Student: What are we binding, and with what? The target is a BON domain-containing protein from a Caldilineaceae bacterium: MRWFGTNYADERLVIEAESALAEDVVLNDIGGLGVTSNKGIVSLIGTVNSERERNHAEDAVRNALQRASLKHEQIVNNLAIR
The binder is an antibody Fv, a heavy and a light variable domain, and it starts as: VH: EVQLQQSGPELVQPGASVKISCKTSGYDFLSFDLHWVKQSHGKSLEWIGGILPKYGATSYKQSFKDKATLTVDKSSSTAYMELNSLTSEDSAVYYCATGHHKYWGQGTLVTVSA VL: DILLTQSPAILSVSPGERVSFSCRASQSARHFFHWFQQRINGSPRLLIEYISYSESGIPSRFSGSGSGTDFTLTINSVESEDIADYYCQQLHNSRFTFGSGTKLEIK

The two are predicted to dock like this:
Amino acid sequence: MRWFGTNYADERLVIEAESALAEDVVLNDIGGLGVTSNKGIVSLIGTVNSERERNHAEDAVRNALQRASLKHEQIVNNLAIR
Amino acid sequence: EVQLQQSGPELVQPGASVKISCKTSGYDFLSFDLHWVKQSHGKSLEWIGGILPKYGATSYKQSFKDKATLTVDKSSSTAYMELNSLTSEDSAVYYCATGHHKYWGQGTLVTVSA
Amino acid sequence: DILLTQSPAILSVSPGERVSFSCRASQSARHFFHWFQQRINGSPRLLIEYISYSESGIPSRFSGSGSGTDFTLTINSVESEDIADYYCQQLHNSRFTFGSGTKLEIK
């Protein structure tokens, strides 16, 4: 019997990723960061102050999803540098 | 398994400083924030601040900015909190926590006596 | 600053009763709202994360609900091992705030 076999938990992926960004010590003064997820494609949106912060935001999300053992297809980093 | 092992109880005099350790194991210490929490008289929990070991970057609750200093030793996967200018109001149990506050140390009792 | 108001300070119930813990935030918590249990002489233990997601190993009798500023932890049939203090927590702008706690007593 097949039920939810390879489906992604997009709502949980968003919640976990948003929490990772919101609690992160490096990113704490950067407002307006957002996350969407559709079929396991987790997209980061908003602005940061440097390429280092952009890369760190992606790492923070990746680490959080791995810690939570949440299956995802891809992380797409659409953060812009101001 | 994730473990956070804190240093033992401290009995100190007013005006002194104390440095509490939190030795970690079982996870990637560098990649996750570690936080400190105060609990006075078995009452409410109060967040003090956090540190990301990879960069040494810190964030503090405003009321603790002049009281607490968070540091890490990357080579020993150990976090530290130093409390300065101690008063009786600083007497509390202090916890370290990580992993979205899923993993907690056992607590360190600090008693500031006259 | 966010304030988390827990009420009442003490809940006293009989074994097997349903009990609910209330927590109200001064500003919307979004999904960054969690519940902790602390038994006497123990460290806090994460029970429910993100309003309603139970941690692994937490008995099914615990559940969380709520939205906006009003949140509830429920034990549908209290057991003696549930004697503890219960705290809500909110994350806002990289800062964590805990509620004042509710003590659960068994009659």
């Amino acid at each position: 019997m097949r039920w939810f076999g390879t489906n992604y938990a997009d709502e949980r992926l968003v919640i976990e990723a948003e929490s990772a960004l919101a609690e992160d010590v490096v990113l704490n003064d950067i407002g307006g960061l957002g996350v969407t997820s559709n079929k396991g494609i987790v997209s980061l949106i908003g602005t940061v102050n440097s390429e280092r912060e952009r890369n760190h935001a992606e790492d923070a999300v990746r680490n959080a999803l791995q810690r939570a053992s949440l299956k995802h297809e891809q992380i797409v980093n659409n953060l812009a540098i101001r | 398994e994730v473990q956070l092992q804190q240093s033992g109880p401290e009995l100190v005099q007013p005006g002194a400083s104390v440095k509490i350790s939190c030795k970690t194991s079982g996870y990637d210490f560098l990649s996750f924030d570690l936080h400190w929490v105060k609990q006075s008289h078995g009452k409410s929990l109060e967040w003090i601040g956090g540190i990301l070991p990879k960069y040494g970057a810190t964030s503090y609750k405003q009321s603790f900015k002049d009281k607490a200093t968070l540091t890490v030793d990357k080579s020993s996967s150990t976090a530290y909190m130093e409390l300065n200018s101690l008063t009786s109001e600083d007497s509390a149990v202090y916890y370290c926590a990580t992993g979205h506050h899923k993993y907690w140390g056992q607590g360190t009792l600090v008693t500031v006596s006259a | 600053d966010i304030l988390l108001t827990q009420s009442p300070a003490i809940l006293s119930v009989s074994p097997g009763e349903r009990v609910s813990f209330s927590c109200r935030a001064s500003q919307s918590a979004r999904h960054f709202f969690h519940w902790f249990q602390q038994r006497i002489n123990g460290s806090p233990r994460l029970l429910i994360e993100y309003i309603s997601y139970s941690e692994s190993g937490i008995p099914s009798r615990f559940s969380g609900s709520g939205s906006g500023t009003d949140f509830t932890l429920t034990i549908n049939s209290v057991e003696s091992e549930d004697i503890a203090d219960y705290y809500c927590q909110q994350l806002h702008n990289s800062r964590f705030t805990f509620g004042s706690g509710t003590k659960l007593e068994i009659k």
How does that starting design sit?

Tutor: It sits across two helices of the target and the loop after the first. The light chain covers the first helix: L:Y50 lies among the target's R12, I15, E16 and S19, L:R30 forms a salt bridge with E18, and L:E49 forms one with R12. The heavy chain covers the loop and the second helix, with H:Y55 against V26 and H56, and H:F32 against N63 and R67. H:D33 hydrogen-bonds to the backbone of the target's V25 and sits close to D24, negative beside negative. Residues are numbered straight along each chain. The structures are modelled too, and every shift in binding here is a prediction, not a measurement.

Student: Start with the second heavy-chain loop, CDR-H2. Assess whether H:T58→F plus H:S59→T damages binding to the target.

Tutor: It does; predicted binding suffers, so the template stays as it was. H:S59 touches the target's V25 and hydrogen-bonds to N28. Threonine keeps the first contact and loses the second, while residue 58 only grazes V25 either way. The lost hydrogen bond may contribute, but the two edits came together, so neither can be blamed alone.

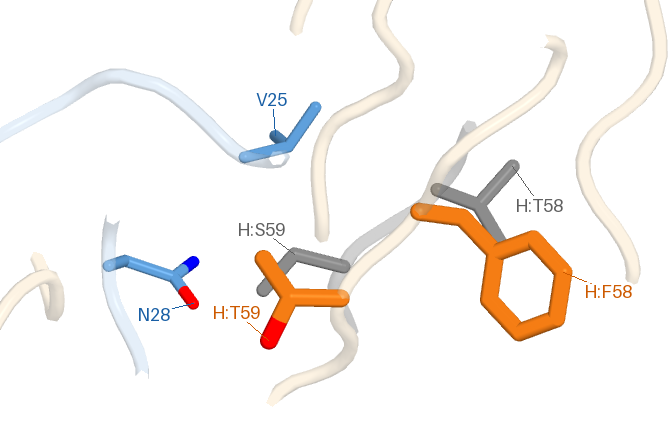
H:T58→F and H:S59→T near the target's V25 and N28, with old side chains gray, new ones orange and the target's residues blue. In every panel, a dashed line is a polar contact in that particular model; the description keeps to bonds found in a majority of the models.

Student: Had the designers chosen H:T58→Y plus L:F96→L, would the binder have held onto the target more firmly?

Tutor: No, far less firmly, by prediction, and the template is kept. L:F96, in CDR-L3, rests against the target's E23, and H:T58 is at the edge of V25. The variant has no reliable modelled pose, so its contacts can't explain the drop or divide it between the edits.

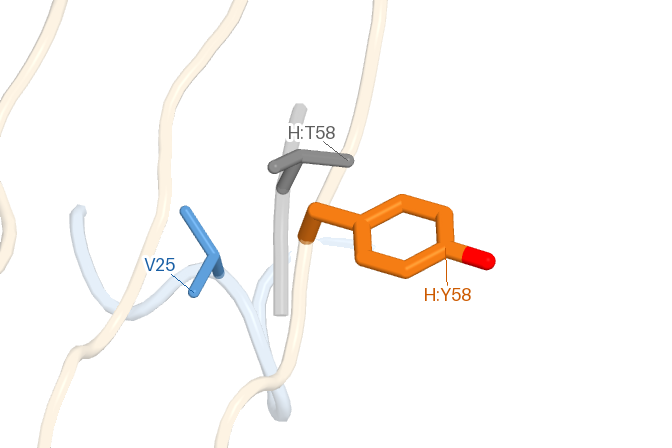
H:T58→Y beside the target's V25.

Student: Now CDR-H1 and CDR-H3. Would the H:F32→W plus H:G99→L variant be a stronger or a weaker candidate for binding the target?

Tutor: Stronger, it seems from the predictions, and it becomes the template. H:W32 keeps the contacts phenylalanine had, with the target's N63 and R67. H:L99 now hydrogen-bonds to R67 through its backbone, and L:E49 adds a salt bridge to R67. Better engagement of R67 is a plausible reason, though the pair doesn't show which edit matters.

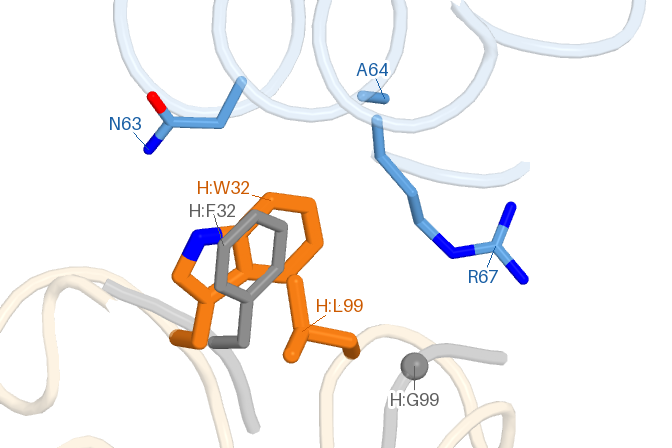
H:F32→W and H:G99→L near the target's N63, A64 and R67.

Student: Would it be possible for you to tell me how binding shifts, if at all, with the H:G50→W plus H:K102→E variant?

Tutor: It is predicted to shift sharply downward, so the template holds. H:G50 lies near the target's V25 with little contact, and H:K102 rests against R67. Glutamate there could in principle attract an arginine, yet the variant has no trustworthy pose. Tryptophan's bulk at position 50 is a possible problem, but the joint test can't isolate it.

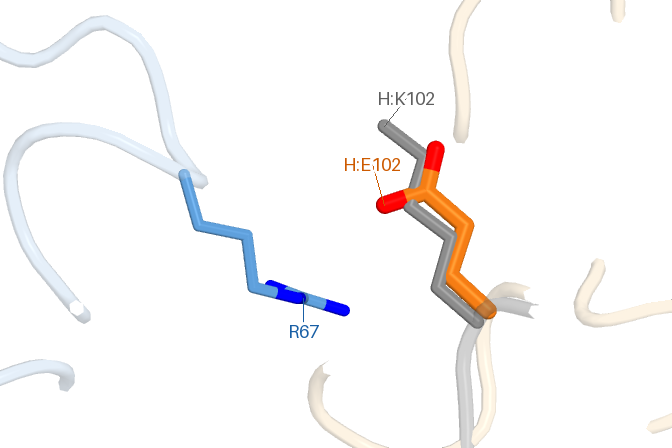
H:K102→E near the target's R67, with the variant laid onto the earlier design's pose.

Student: True or false: the H:Y55→A variant binds the target less tightly than the template does.

Tutor: True, it binds much less tightly, as predicted, and the template stays. This edit stands alone, so the loss belongs to it. In the template, H:Y55 lies against the target's V26, R52 and H56. Alanine removes the large aromatic ring, which probably costs most of that contact, though the variant's own pose is too uncertain to check.

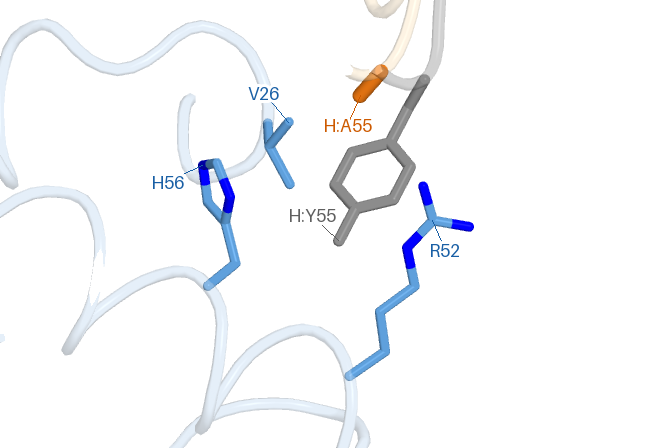
H:Y55→A near the target's V26, R52 and H56.

Student: Assess whether H:G50→E plus L:F32→L damages binding to the target.

Tutor: It does; predicted binding suffers badly, and the template is unchanged. L:F32, in CDR-L1, touches the target's E18, S19 and A22, while H:G50 again sits by V25. With no dependable pose, the contacts don't settle which edit is responsible.

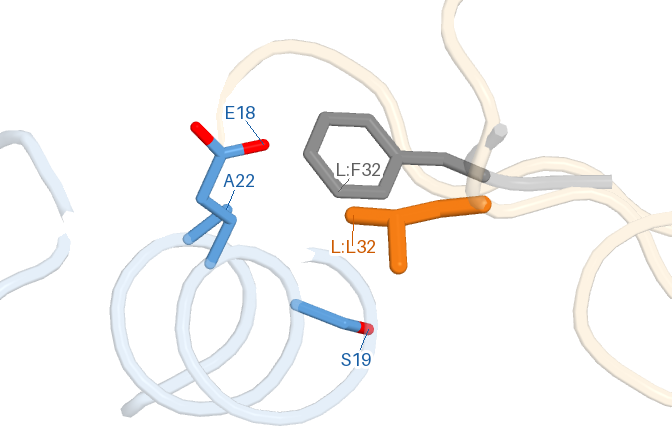
L:F32→L near the target's E18, S19 and A22, with the variant laid onto the earlier design's pose.

Student: Had the designers chosen L:R30→Y plus L:Y50→D, would the binder have held onto the target more firmly?

Tutor: No, far less firmly, the predictions say, so the template remains. L:R30 pairs its positive charge with the target's E18. L:Y50 lies against I15, E16 and S19 and hydrogen-bonds to the latter two. The edits remove a positive charge near one glutamate and put a negative one near another, which likely hurts. The pose is unreliable, and the shares of the two edits are unknown.

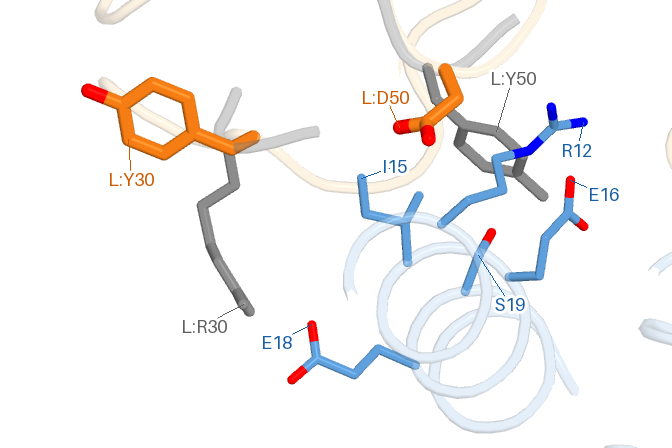
L:R30→Y and L:Y50→D near the target's R12, I15, E16, E18 and S19, with the variant laid onto the earlier design's pose.

Student: Back to CDR-H1. Would the H:D33→H variant be a stronger or a weaker candidate for binding the target?

Tutor: Stronger, it seems from the modelling, and it is the new template. H:H33 still hydrogen-bonds to the backbone of the target's V25, and now touches E23 and D24 as well. The likely reason is that the negative charge facing D24 is gone. The gain comes even though H:S59 loses its hydrogen bond to N28 and H:L99 its backbone bond to R67, so neither looks indispensable.

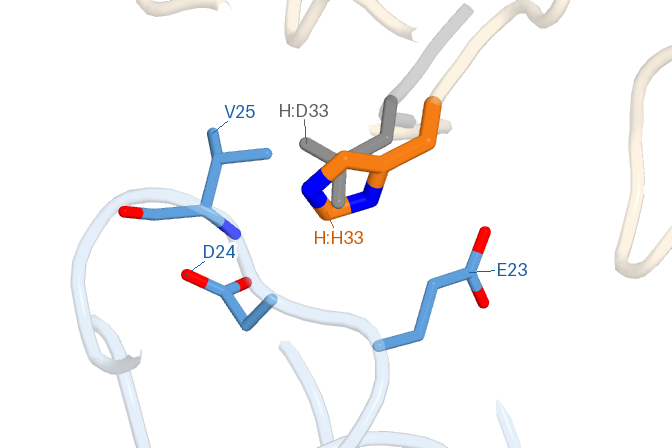
H:D33→H near the target's E23, D24 and V25.

Student: Would it be possible for you to tell me how binding shifts, if at all, with the L:F32→L variant on its own?

Tutor: It isn't predicted to shift noticeably, so the template stays. Leucine keeps contact with the target's S19 but gives up E18 and A22. Those contacts seem to matter little here. That makes H:G50→E the likelier culprit in the earlier pair, though the template has changed since.

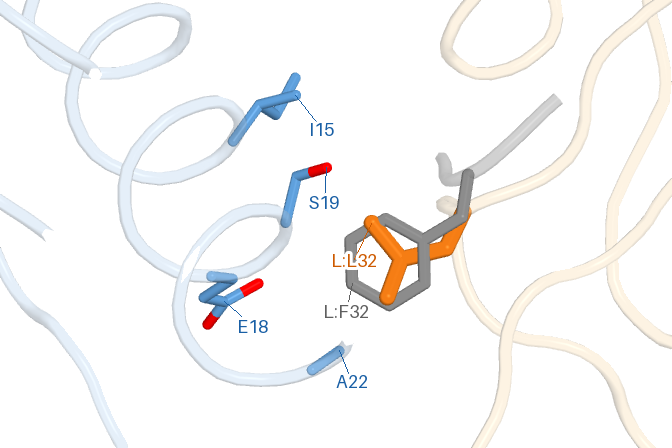
L:F32→L near the target's I15, E18, S19 and A22.

Student: True or false: the H:H100→G plus H:H101→L variant binds the target less tightly than the template does.

Tutor: False; it is predicted to bind more tightly, and it becomes the template. That is surprising from the contacts: H:H100 hydrogen-bonds to the target's E23 and touches R67, and glycine gives up nearly all of that. H:L101, like the histidine before it, has no steady contact with the target. L:S94 gains a hydrogen bond to the backbone of D24, but the contacts don't really explain the gain, nor which edit brings it.

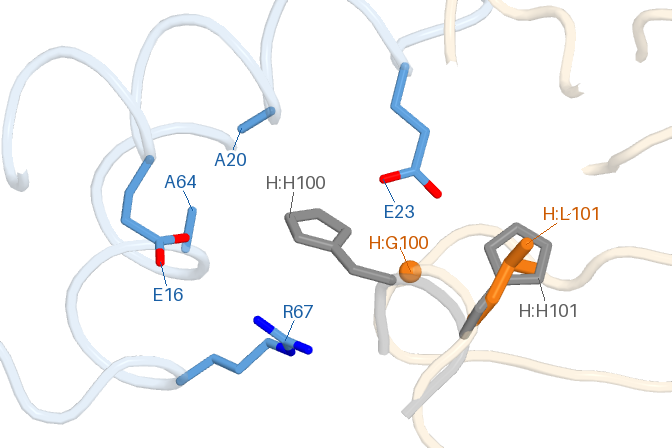
H:H100→G and H:H101→L near the target's E16, A20, E23, A64 and R67.

Student: Assess whether H:W32→F, which restores the original residue, damages binding to the target.

Tutor: It doesn't; predicted binding improves, and phenylalanine is carried forward. Both rings touch the target's N63 and R67, so the larger one appears to add nothing useful. L:Y50 also regains contact with R12. This hints that H:G99→L, not the tryptophan, helped in the earlier pair, although the surroundings differ now.

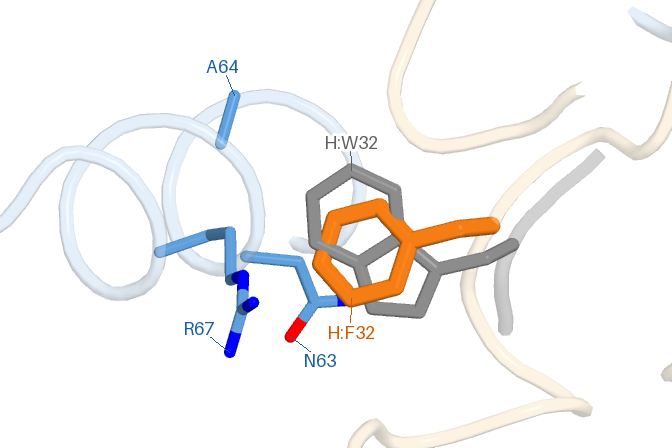
H:W32→F near the target's N63, A64 and R67.

Student: Had the designers chosen L:F32→L again, on this newer template, would the binder have held onto the target more firmly?

Tutor: No, about as firmly as before, by prediction, so L:F32 stays. Leucine again keeps S19 and loses the target's E18 and A22. The position tolerates either greasy side chain in both templates.

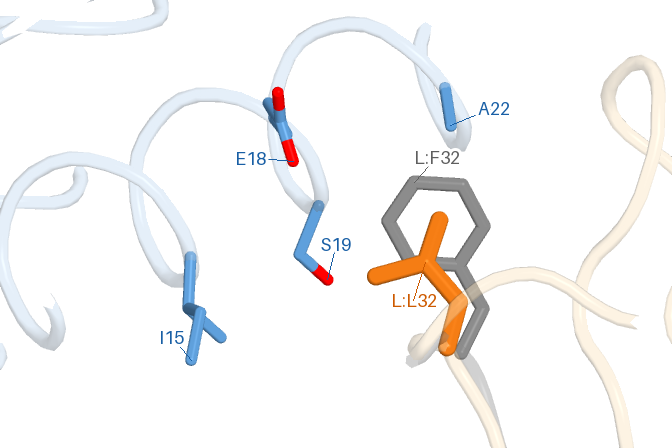
L:F32→L in the newer template, near the target's I15, E18, S19 and A22.

Student: Would the L:E49→W plus L:S94→V variant be a stronger or a weaker candidate for binding the target?

Tutor: Much weaker, it seems from the predictions, and the template is kept. L:E49 loses its salt bridge with the target's R12, and tryptophan hardly touches that residue. L:V94 keeps the backbone pairing with A22 but loses the side chain's hydrogen bond to N28. Swapping charged and polar groups for greasy ones probably hurts, but the pair can't say which swap costs more.

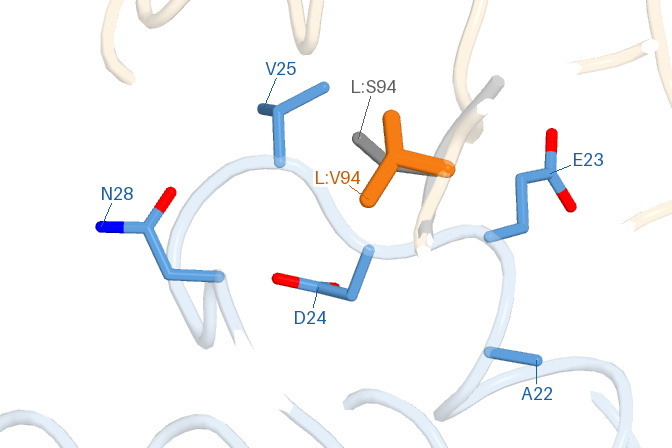
L:S94→V near the target's A22, E23, D24, V25 and N28.

Student: Would it be possible for you to tell me how binding shifts, if at all, with the H:G100→K variant?

Tutor: It isn't predicted to shift noticeably, so glycine stays. Lysine forms a salt bridge with the target's E16 and touches S19 and E23, where glycine makes almost no contact. The new contacts look attractive, yet bring no predicted gain; perhaps holding a flexible lysine in place offsets them.

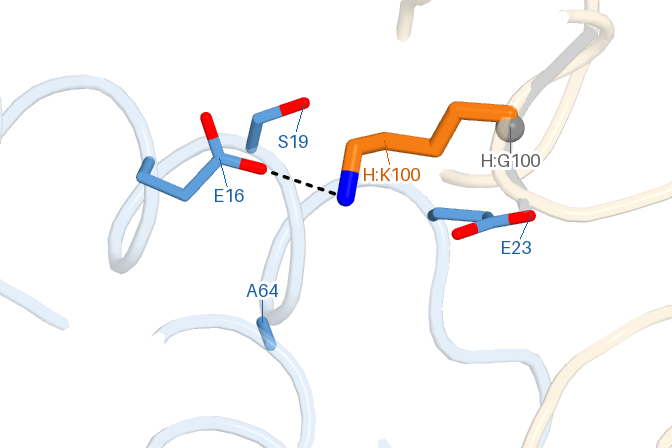
H:G100→K near the target's E16, S19, E23 and A64.

Student: True or false: the H:S31→D variant binds the target less tightly than the template does.

Tutor: False; binding is predicted to be roughly equal, and the template stands. H:S31 sits at the edge of the target's N63. Aspartate touches it more fully, but that extra contact seems to be worth little.

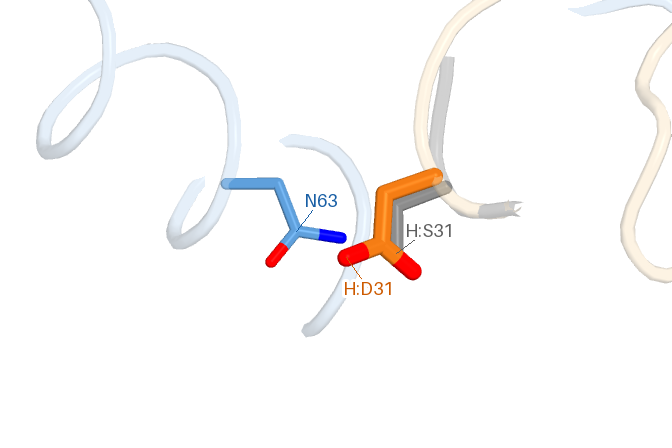
H:S31→D near the target's N63.

Student: Assess whether H:S31→T damages binding to the target.

Tutor: It doesn't; predicted binding is stable, and serine is kept. Threonine, slightly larger, still only grazes the target's N63, so little has changed at the interface.

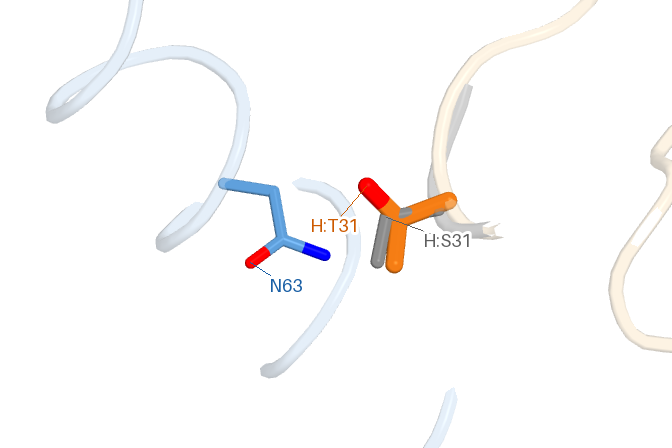
H:S31→T near the target's N63.

Student: So which design comes out best?

Tutor: The template set by H:W32→F, predicted to bind far better than the starting design. It differs from the start by H:D33→H, H:G99→L, H:H100→G and H:H101→L: VH: EVQLQQSGPELVQPGASVKISCKTSGYDFLSFHLHWVKQSHGKSLEWIGGILPKYGATSYKQSFKDKATLTVDKSSSTAYMELNSLTSEDSAVYYCATLGLKYWGQGTLVTVSA VL: DILLTQSPAILSVSPGERVSFSCRASQSARHFFHWFQQRINGSPRLLIEYISYSESGIPSRFSGSGSGTDFTLTINSVESEDIADYYCQQLHNSRFTFGSGTKLEIK

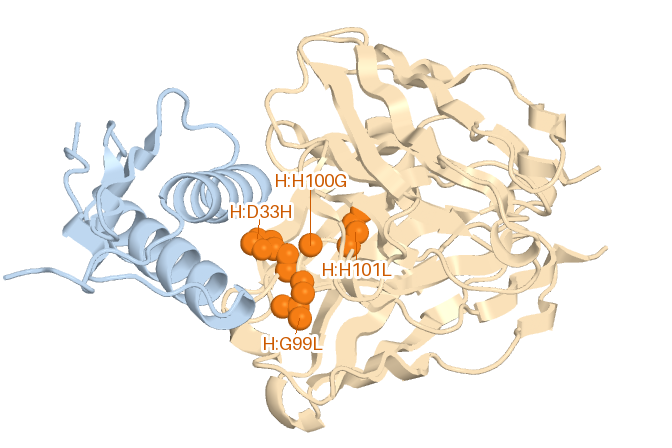
The whole final complex, with the target pale blue, the binder pale orange, and the side chains that differ from the start as orange spheres.

Student: What does this target want from a binder, then?

Tutor: The predictions favor an aromatic residue at H:55, against V26 and H56; losing it alone is costly. At H:32, phenylalanine is enough, and tryptophan is no better. Near D24, H:33 should avoid negative charge, and histidine suits it. On the first helix, the predictions favor keeping L:R30 for E18, L:Y50 for E16 and S19, and L:E49 for R12, and in the loop after it L:S94 for N28, though each was tested only in a pair. Keep H:G50 as well: both larger, different replacements came with steep losses, again in pairs. Leucine at H:99 looks helpful, with the same caution. L:32 accepts phenylalanine or leucine, H:31 tolerates change without rewarding it, and at H:100 lysine does no better than glycine. Above all, avoid placing negative charge against the acidic patches, and don't assume that an added contact means stronger predicted binding.